# Minibinder mutations against a Xanthomonadaceae nucleotidyltransferase domain

The binder covers a surface where a helix with aromatic and acidic side chains lies beside aspartate-bearing strands and a loop. The target is a nucleotidyltransferase domain-containing protein from Xanthomonadaceae. All structures and effects reported here are computed, not measured.

Target: MALQIERFRPGIAELCRKYRVSRLDLFGSSVGDDFDLRRSDLDFLVDFVDTGPEGAADRYFGLQESLQGLMGRPVDLVVRRAIHNPYFLDSAERQHLNLYAA

Starting 91-residue binder: NKFKFKRAPTEEEKEELIKIAEKYADEDGMELNDHELRLLFIYIAKKEYDNEEDFKRVFKKKLRRIFKDFPDKEEMIDEIVKAFLEIMKRN

The predicted pose of the binder on its target:
Amino acid sequence: MALQIERFRPGIAELCRKYRVSRLDLFGSSVGDDFDLRRSDLDFLVDFVDTGPEGAADRYFGLQESLQGLMGRPVDLVVRRAIHNPYFLDSAERQHLNLYAA
Amino acid sequence: NKFKFKRAPTEEEKEELIKIAEKYADEDGMELNDHELRLLFIYIAKKEYDNEEDFKRVFKKKLRRIFKDFPDKEEMIDEIVKAFLEIMKRN
């Protein structure tokens, strides 16, 4: 599993720098032992360096589309700072794999 | 020629669209995280499309991603897309 994602780390890092990501984690079912990178949607928690509204849509969807292109799989991005549900946040934090930190 | 909106939706117009999603979320007992949805309304209005059907296809695809965990989401998505087109015809 970890080896399946490791080959993508350089490309992920490049995209994270381009879109000014401060942290990117894979989370949820994407991290489980039975995960198959070839068949599963990918769920990421993302923090952006820039947190204001200007350019936020371009950063979010630009990153999502670029990760989909890189990974060859559908990608969901969840902006960590926008999560208000503590059950969801706690669940996401239980199973995560850090892929990038600025 | 291409299909492109002349403007982004206003804050009030985005709230109209959010209310549609909230109605369905309440009926289904689902929590709505509207942050990504609000970003989508800005993003989708900025892009250029081959025609209106291309716009609908692209917009629905992104909405399906946002609403992946919602049951029976196609009716909601159709309603949001229809409302978006109607809203964006206003001046």

A script chooses the mutations, and each mutant is built on and compared with the running best. Mutated residues belong to the binder, and their contact partners to the target.

## The target's helix and acidic strands

The first mutant combines L39V and R65T. Leu39 rests on Ala56, Ala57 and Tyr60, and Arg65 forms salt bridges with Asp41 and Asp76. When introduced, these mutations are predicted to impair binding severely. No reliable complex emerges, perhaps because a hydrophobic anchor shrinks just as a charge pair disappears.

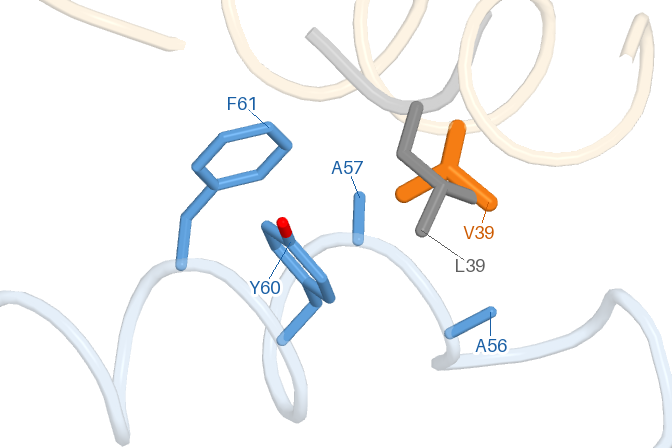
L39V near target Ala56, Ala57, Tyr60 and Phe61, with the old side chain gray, the new one orange and target residues blue. In every panel, a dashed line is a polar contact in that particular model; the text goes by what most predictions agree on, which may be fewer bonds.

I42L and R65Q alter an isoleucine lying on Ala57 and the same arginine. The predicted interface is likely worse than that of the running best. Leu42 only grazes Ala57, while Gln65 trades salt bridges for hydrogen bonds to Gln68, Asp76 and the Val75 backbone. Either change could be responsible.

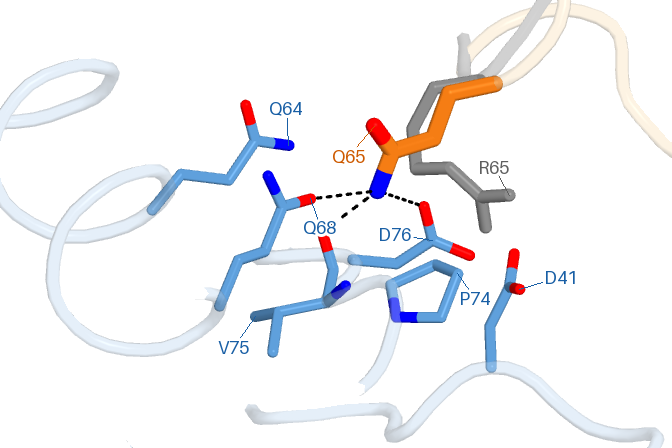
R65Q with target Asp41, Gln68, Val75 and Asp76.

E31D, E36K and E75K replace three glutamates: Glu31 hydrogen-bonds to Asn85, Glu36 lies against Tyr60, and Glu75 has no lasting contact. They yield a binder predicted to grip more firmly, which becomes the running best. Asp31 hydrogen-bonds to the backbone of His84 and Asn85, and Lys36 takes over the Asp76 salt bridge from binder Arg65. Lys75 remains unengaged, while binder Leu32 gains contact with Phe88. Removing negative charge near an acidic surface plausibly helps, though no mutation is isolated.

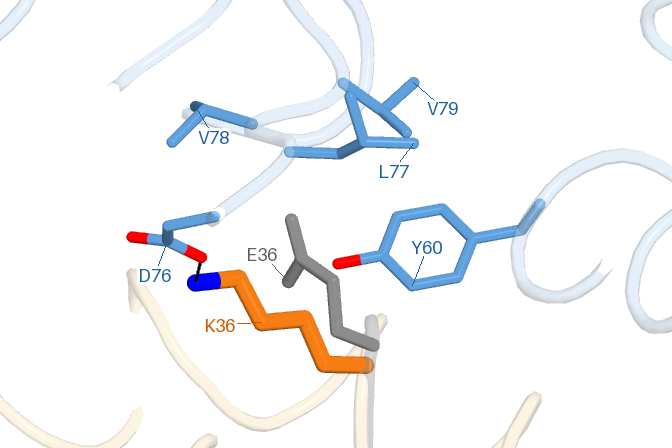
E36K with target Tyr60, Asp76 and Val79.

I42V and R65L affect the Ala57 contact and an arginine now holding Asp41 and the Val75 backbone. If they were made, binding would probably be compromised. Val42 still meets Ala57, but Leu65 merely brushes its neighbors, suggesting that a nonpolar side chain suits this polar edge poorly.

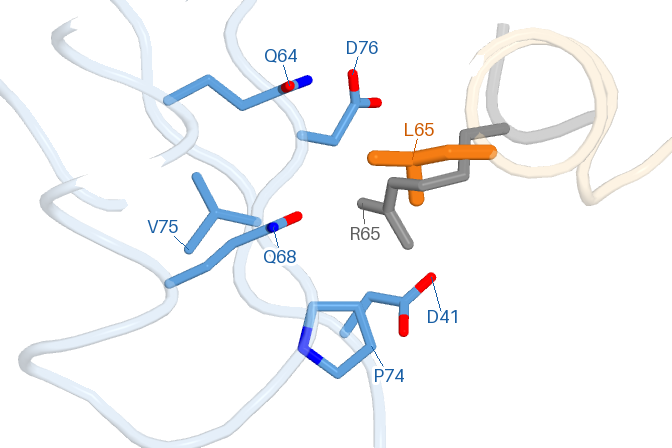
R65L with target Asp41, Gln64, Gln68, Pro74 and Val75.

## The Phe88 edge and the Phe61 face

L32W, H35F and K62T change the partners of Phe88, of Val79 and Ala82, and of Glu65, respectively. Together they are predicted to impair binding greatly. Phe35 keeps the histidine's contacts, but Trp32 has no steady partner and Thr62 loses the salt bridge, making those two the likelier causes.

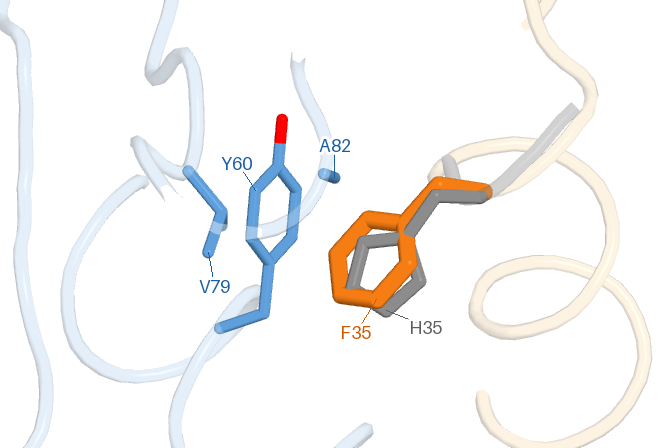
H35F with target Tyr60, Val79 and Ala82.

The next mutant carries D31H, Y43V and K68N. Asp31 holds the His84–Asn85 backbone, and Lys68 lies against Asp41 and Asp76. Tyr43 covers Ala57, Asp58 and Phe61 and hydrogen-bonds to Glu65. The predicted interface is likely far worse than the running best's. The complex cannot be placed reliably, possibly because three separate contact regions change at once.

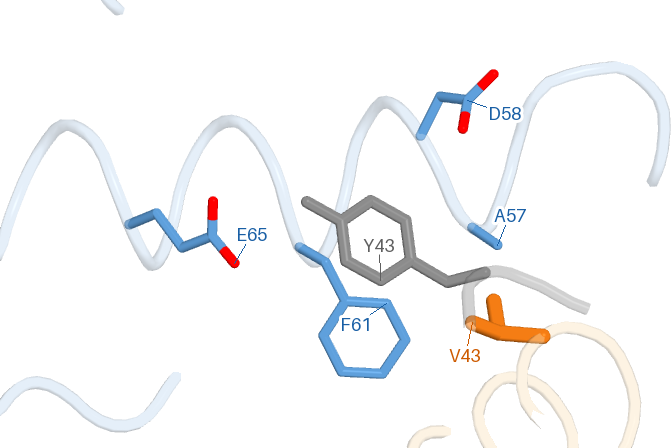
Y43V with target Ala57, Asp58, Phe61 and Glu65.

L32G and L40M replace leucines touching Phe88 and Phe61, respectively. The resulting binder is expected to grip less firmly. Met40 retains Phe61, whereas Gly32 only skims Ala82 and Ile83. Glycine offers no side chain for packing and may also loosen the binder's helix.

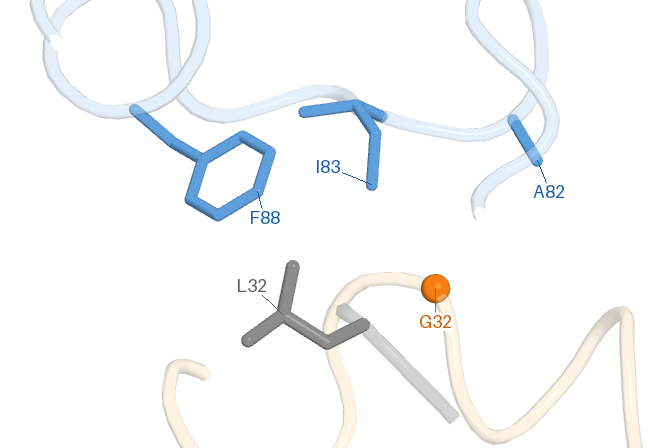
L32G with target Ala82, Ile83 and Phe88.

H35R, L39W and K62R enlarge the residues facing Val79 and Ala82, the Ala56–Ala57–Tyr60 patch, and Glu65. With these, binding would probably be heavily compromised. Trp39 reaches additional residues and Arg62 keeps its salt bridge, but Arg35 loses Val79, and binder Leu32 and Lys36 lose Phe88 and Asp76. The added bulk may displace the binder's helix.

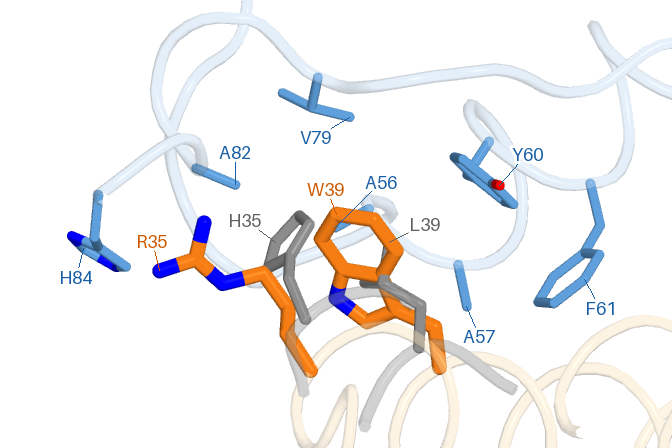
L39W and H35R with target Ala56, Ala57, Tyr60, Phe61, Val79 and Ala82.

L32V and L40M revisit the leucines on Phe88 and Phe61. When introduced, they are predicted to impair binding sharply. Met40 again keeps Phe61, but Val32 makes no stable contact, and binder His35 leaves Val79 and Ala82. Since L40M is shared, valine appears less suitable than glycine at 32, perhaps because its branching shifts the local packing.

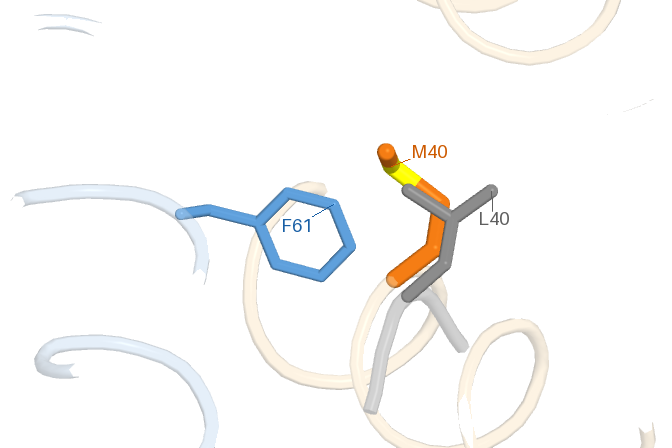
L40M with target Phe61.

## The His84–Asn85 loop and the Asp76 region

D28N, D31N and R65K alter a faint Asn85 contact, the hydrogen bonds to the loop backbone, and the link to Asp41 and Val75. The modelled interface is likely much worse than that of the running best. Lys65 reproduces the arginine's contacts, but neither asparagine engages the target, and binder Leu32 and His35 detach. A carboxylate at 31 may be better at securing backbone NH groups.

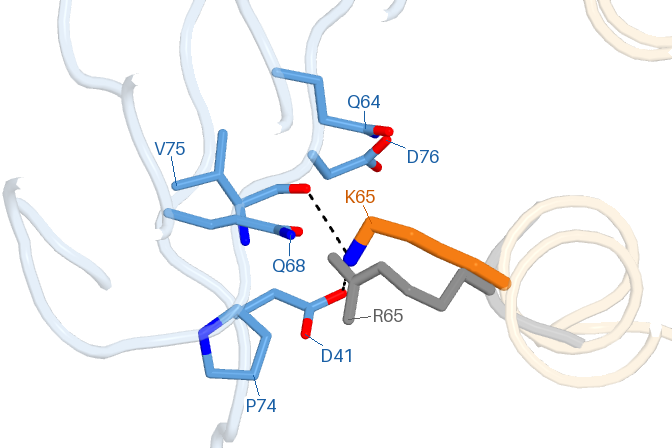
R65K with target Asp41, Val75 and Asp76.

D28E, K36R and Y43F change the faint Asn85 contact, the Asp76 salt bridge, and the tyrosine spanning Ala57, Asp58, Phe61 and Glu65. They yield a binder predicted to grip less firmly. Glu28 makes no steady contact, Arg36 lies on Tyr60, and Phe43 retains only Phe61. The missing hydroxyl, which hydrogen-bonded to Glu65, is a plausible cause.

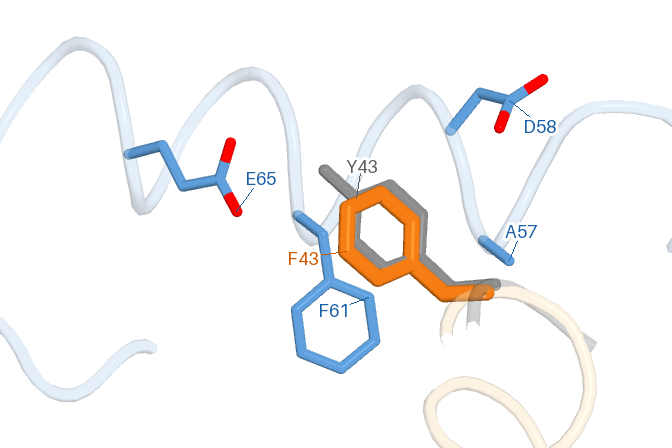
Y43F with target Ala57, Asp58, Phe61 and Glu65.

D31E, L32M and K62S replace the partners of the His84–Asn85 loop, Phe88 and Glu65. If they were made, binding would probably be badly compromised. None of the new residues holds a steady contact. Glutamate preserves the charge at 31, so length may matter there too, although the other losses cloud the comparison.

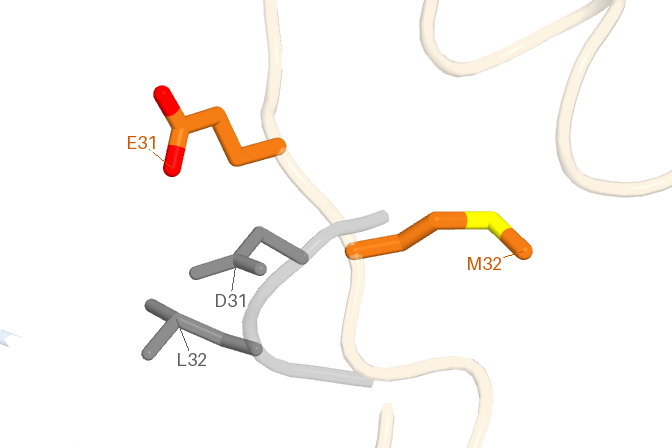
D31E and L32M, with the old binder laid onto the new pose and no target residue close enough to draw.

H35Y, K36S and K46N change the residue on Val79 and Ala82 and remove salt bridges to Asp76 and Asp58. They are predicted to have little effect on binding, and are not kept. Tyr35 preserves both contacts, Ser36 touches Tyr60, and Asn46 disengages. Binder Arg65 regains Asp76, which may compensate, and binder Leu32 loses Phe88 without evident net cost.

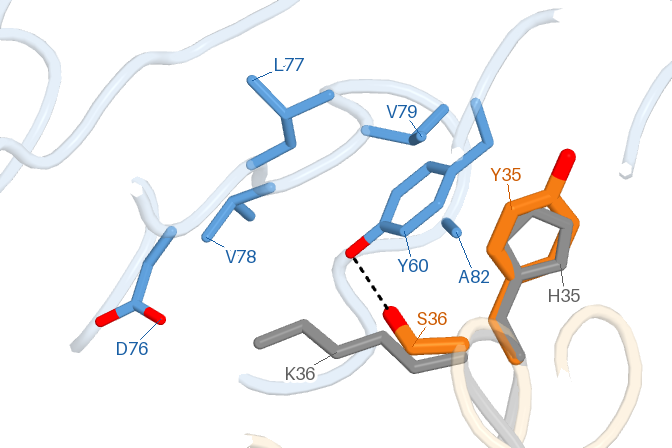
K36S and H35Y with target Tyr60, Asp76, Val79 and Ala82.

## Along the binder's second and third helices

G29Q and N33A alter two second-helix residues with no lasting target contact. The predicted interface is likely better than that of the running best, and this mutant takes its place. Neither new residue engages the target, so contacts do not explain the gain. Glutamine and alanine favor helices more than glycine and asparagine do, and may steady the segment carrying binder Asp31 and Leu32.

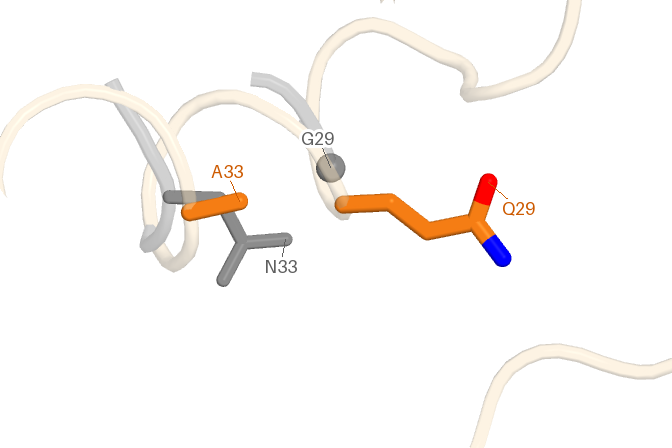
G29Q and N33A, with no target residue close enough to draw.

K36R, I42V and R65Q change the partners of Asp76, Ala57 and Asp41. They yield a binder expected to grip about as firmly, and the running best stands. Arg36 lies on Tyr60, Val42 keeps Ala57, and Gln65 hydrogen-bonds to Gln68 and the Val75 backbone. These salt bridges thus seem replaceable here, which hints that I42L contributed to the earlier loss alongside R65Q.

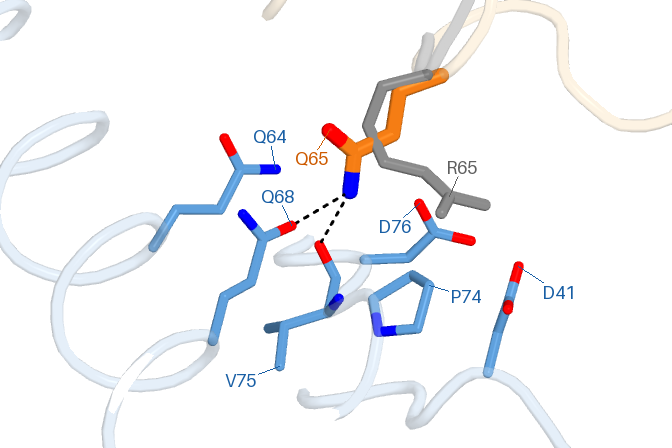
R65Q with target Asp41, Gln68 and Val75.

L39K, L40I and K62I replace the leucines on Ala56, Ala57, Tyr60 and Phe61, and the lysine touching Phe61 and Glu65. With them, binding would probably be severely compromised. No dependable pose results. Placing a charge on the hydrophobic patch while removing one beside Glu65 probably mismatches both sites.

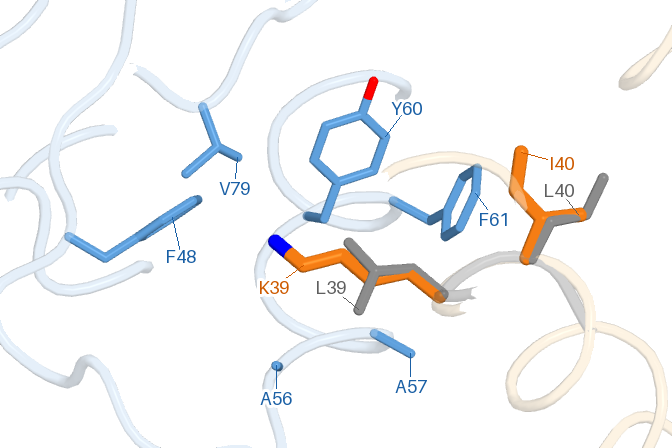
L39K and L40I laid onto the earlier design's pose, with target Ala56, Ala57, Tyr60 and Phe61.

D28E and K56E alter an aspartate grazing Asn85 and a lysine without a steady partner. When introduced, they are predicted to leave binding about the same, and are not kept. Glu28 still grazes Asn85 and Glu56 stays unengaged, consistent with peripheral roles.

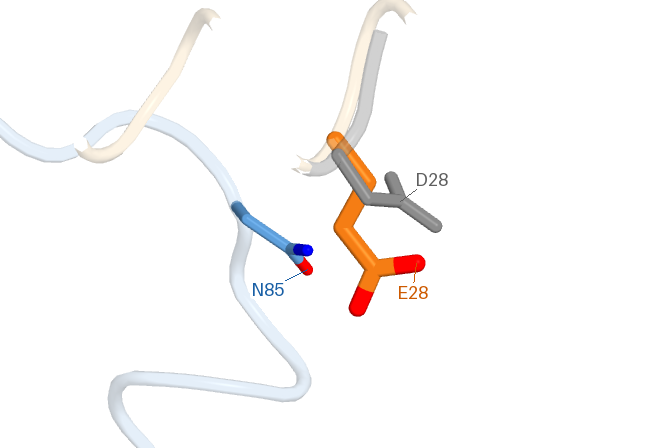
D28E with target Asn85.

## The final complex

The best design carries G29Q, E31D, N33A, E36K and E75K. Its interface is modelled with confidence, and it is predicted to bind far better than the start.

Final binder: NKFKFKRAPTEEEKEELIKIAEKYADEDQMDLADHKLRLLFIYIAKKEYDNEEDFKRVFKKKLRRIFKDFPDKEKMIDEIVKAFLEIMKRN

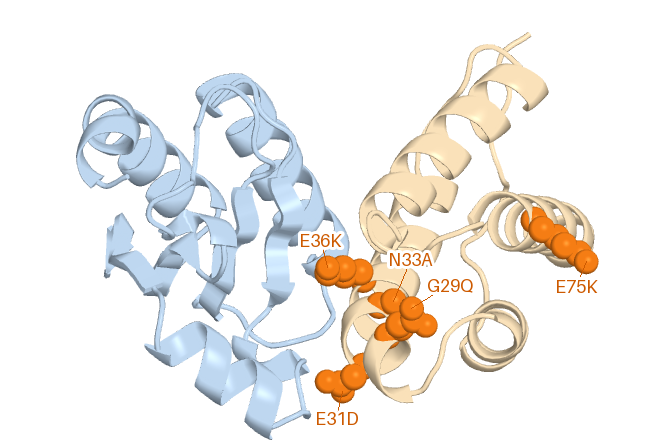
The final complex, with the target pale blue, the binder pale orange and side chains differing from the start as orange spheres.

## What the target favors

Because mutations always come in groups, single-position preferences are inferences. On the target's helix, the predictions favor binder Leu39 and Leu40 over the patch formed by Ala56, Ala57, Tyr60 and Phe61, with isoleucine or valine at 42. Binder Tyr43 and Lys62 supply a hydroxyl and a positive charge to target Glu65.

At the target's His84–Asn85 loop, they favor a short carboxylate at binder position 31. Nearby, they favor Leu32 toward Phe88, histidine or tyrosine at 35 over Val79 and Ala82, and helix-forming residues at 29 and 33. Binder Lys36, Arg65 and Lys68 complement the target's Asp41, Asp43 and Asp76, though neutral polar residues can serve at 36 or 65.

The predictions argue against resizing or charging Leu39, trimming Tyr43, replacing Asp31, Leu32 or Lys62, and making position 65 nonpolar. Extra contacts from a bulky side chain appear to offer little when neighboring ones are lost.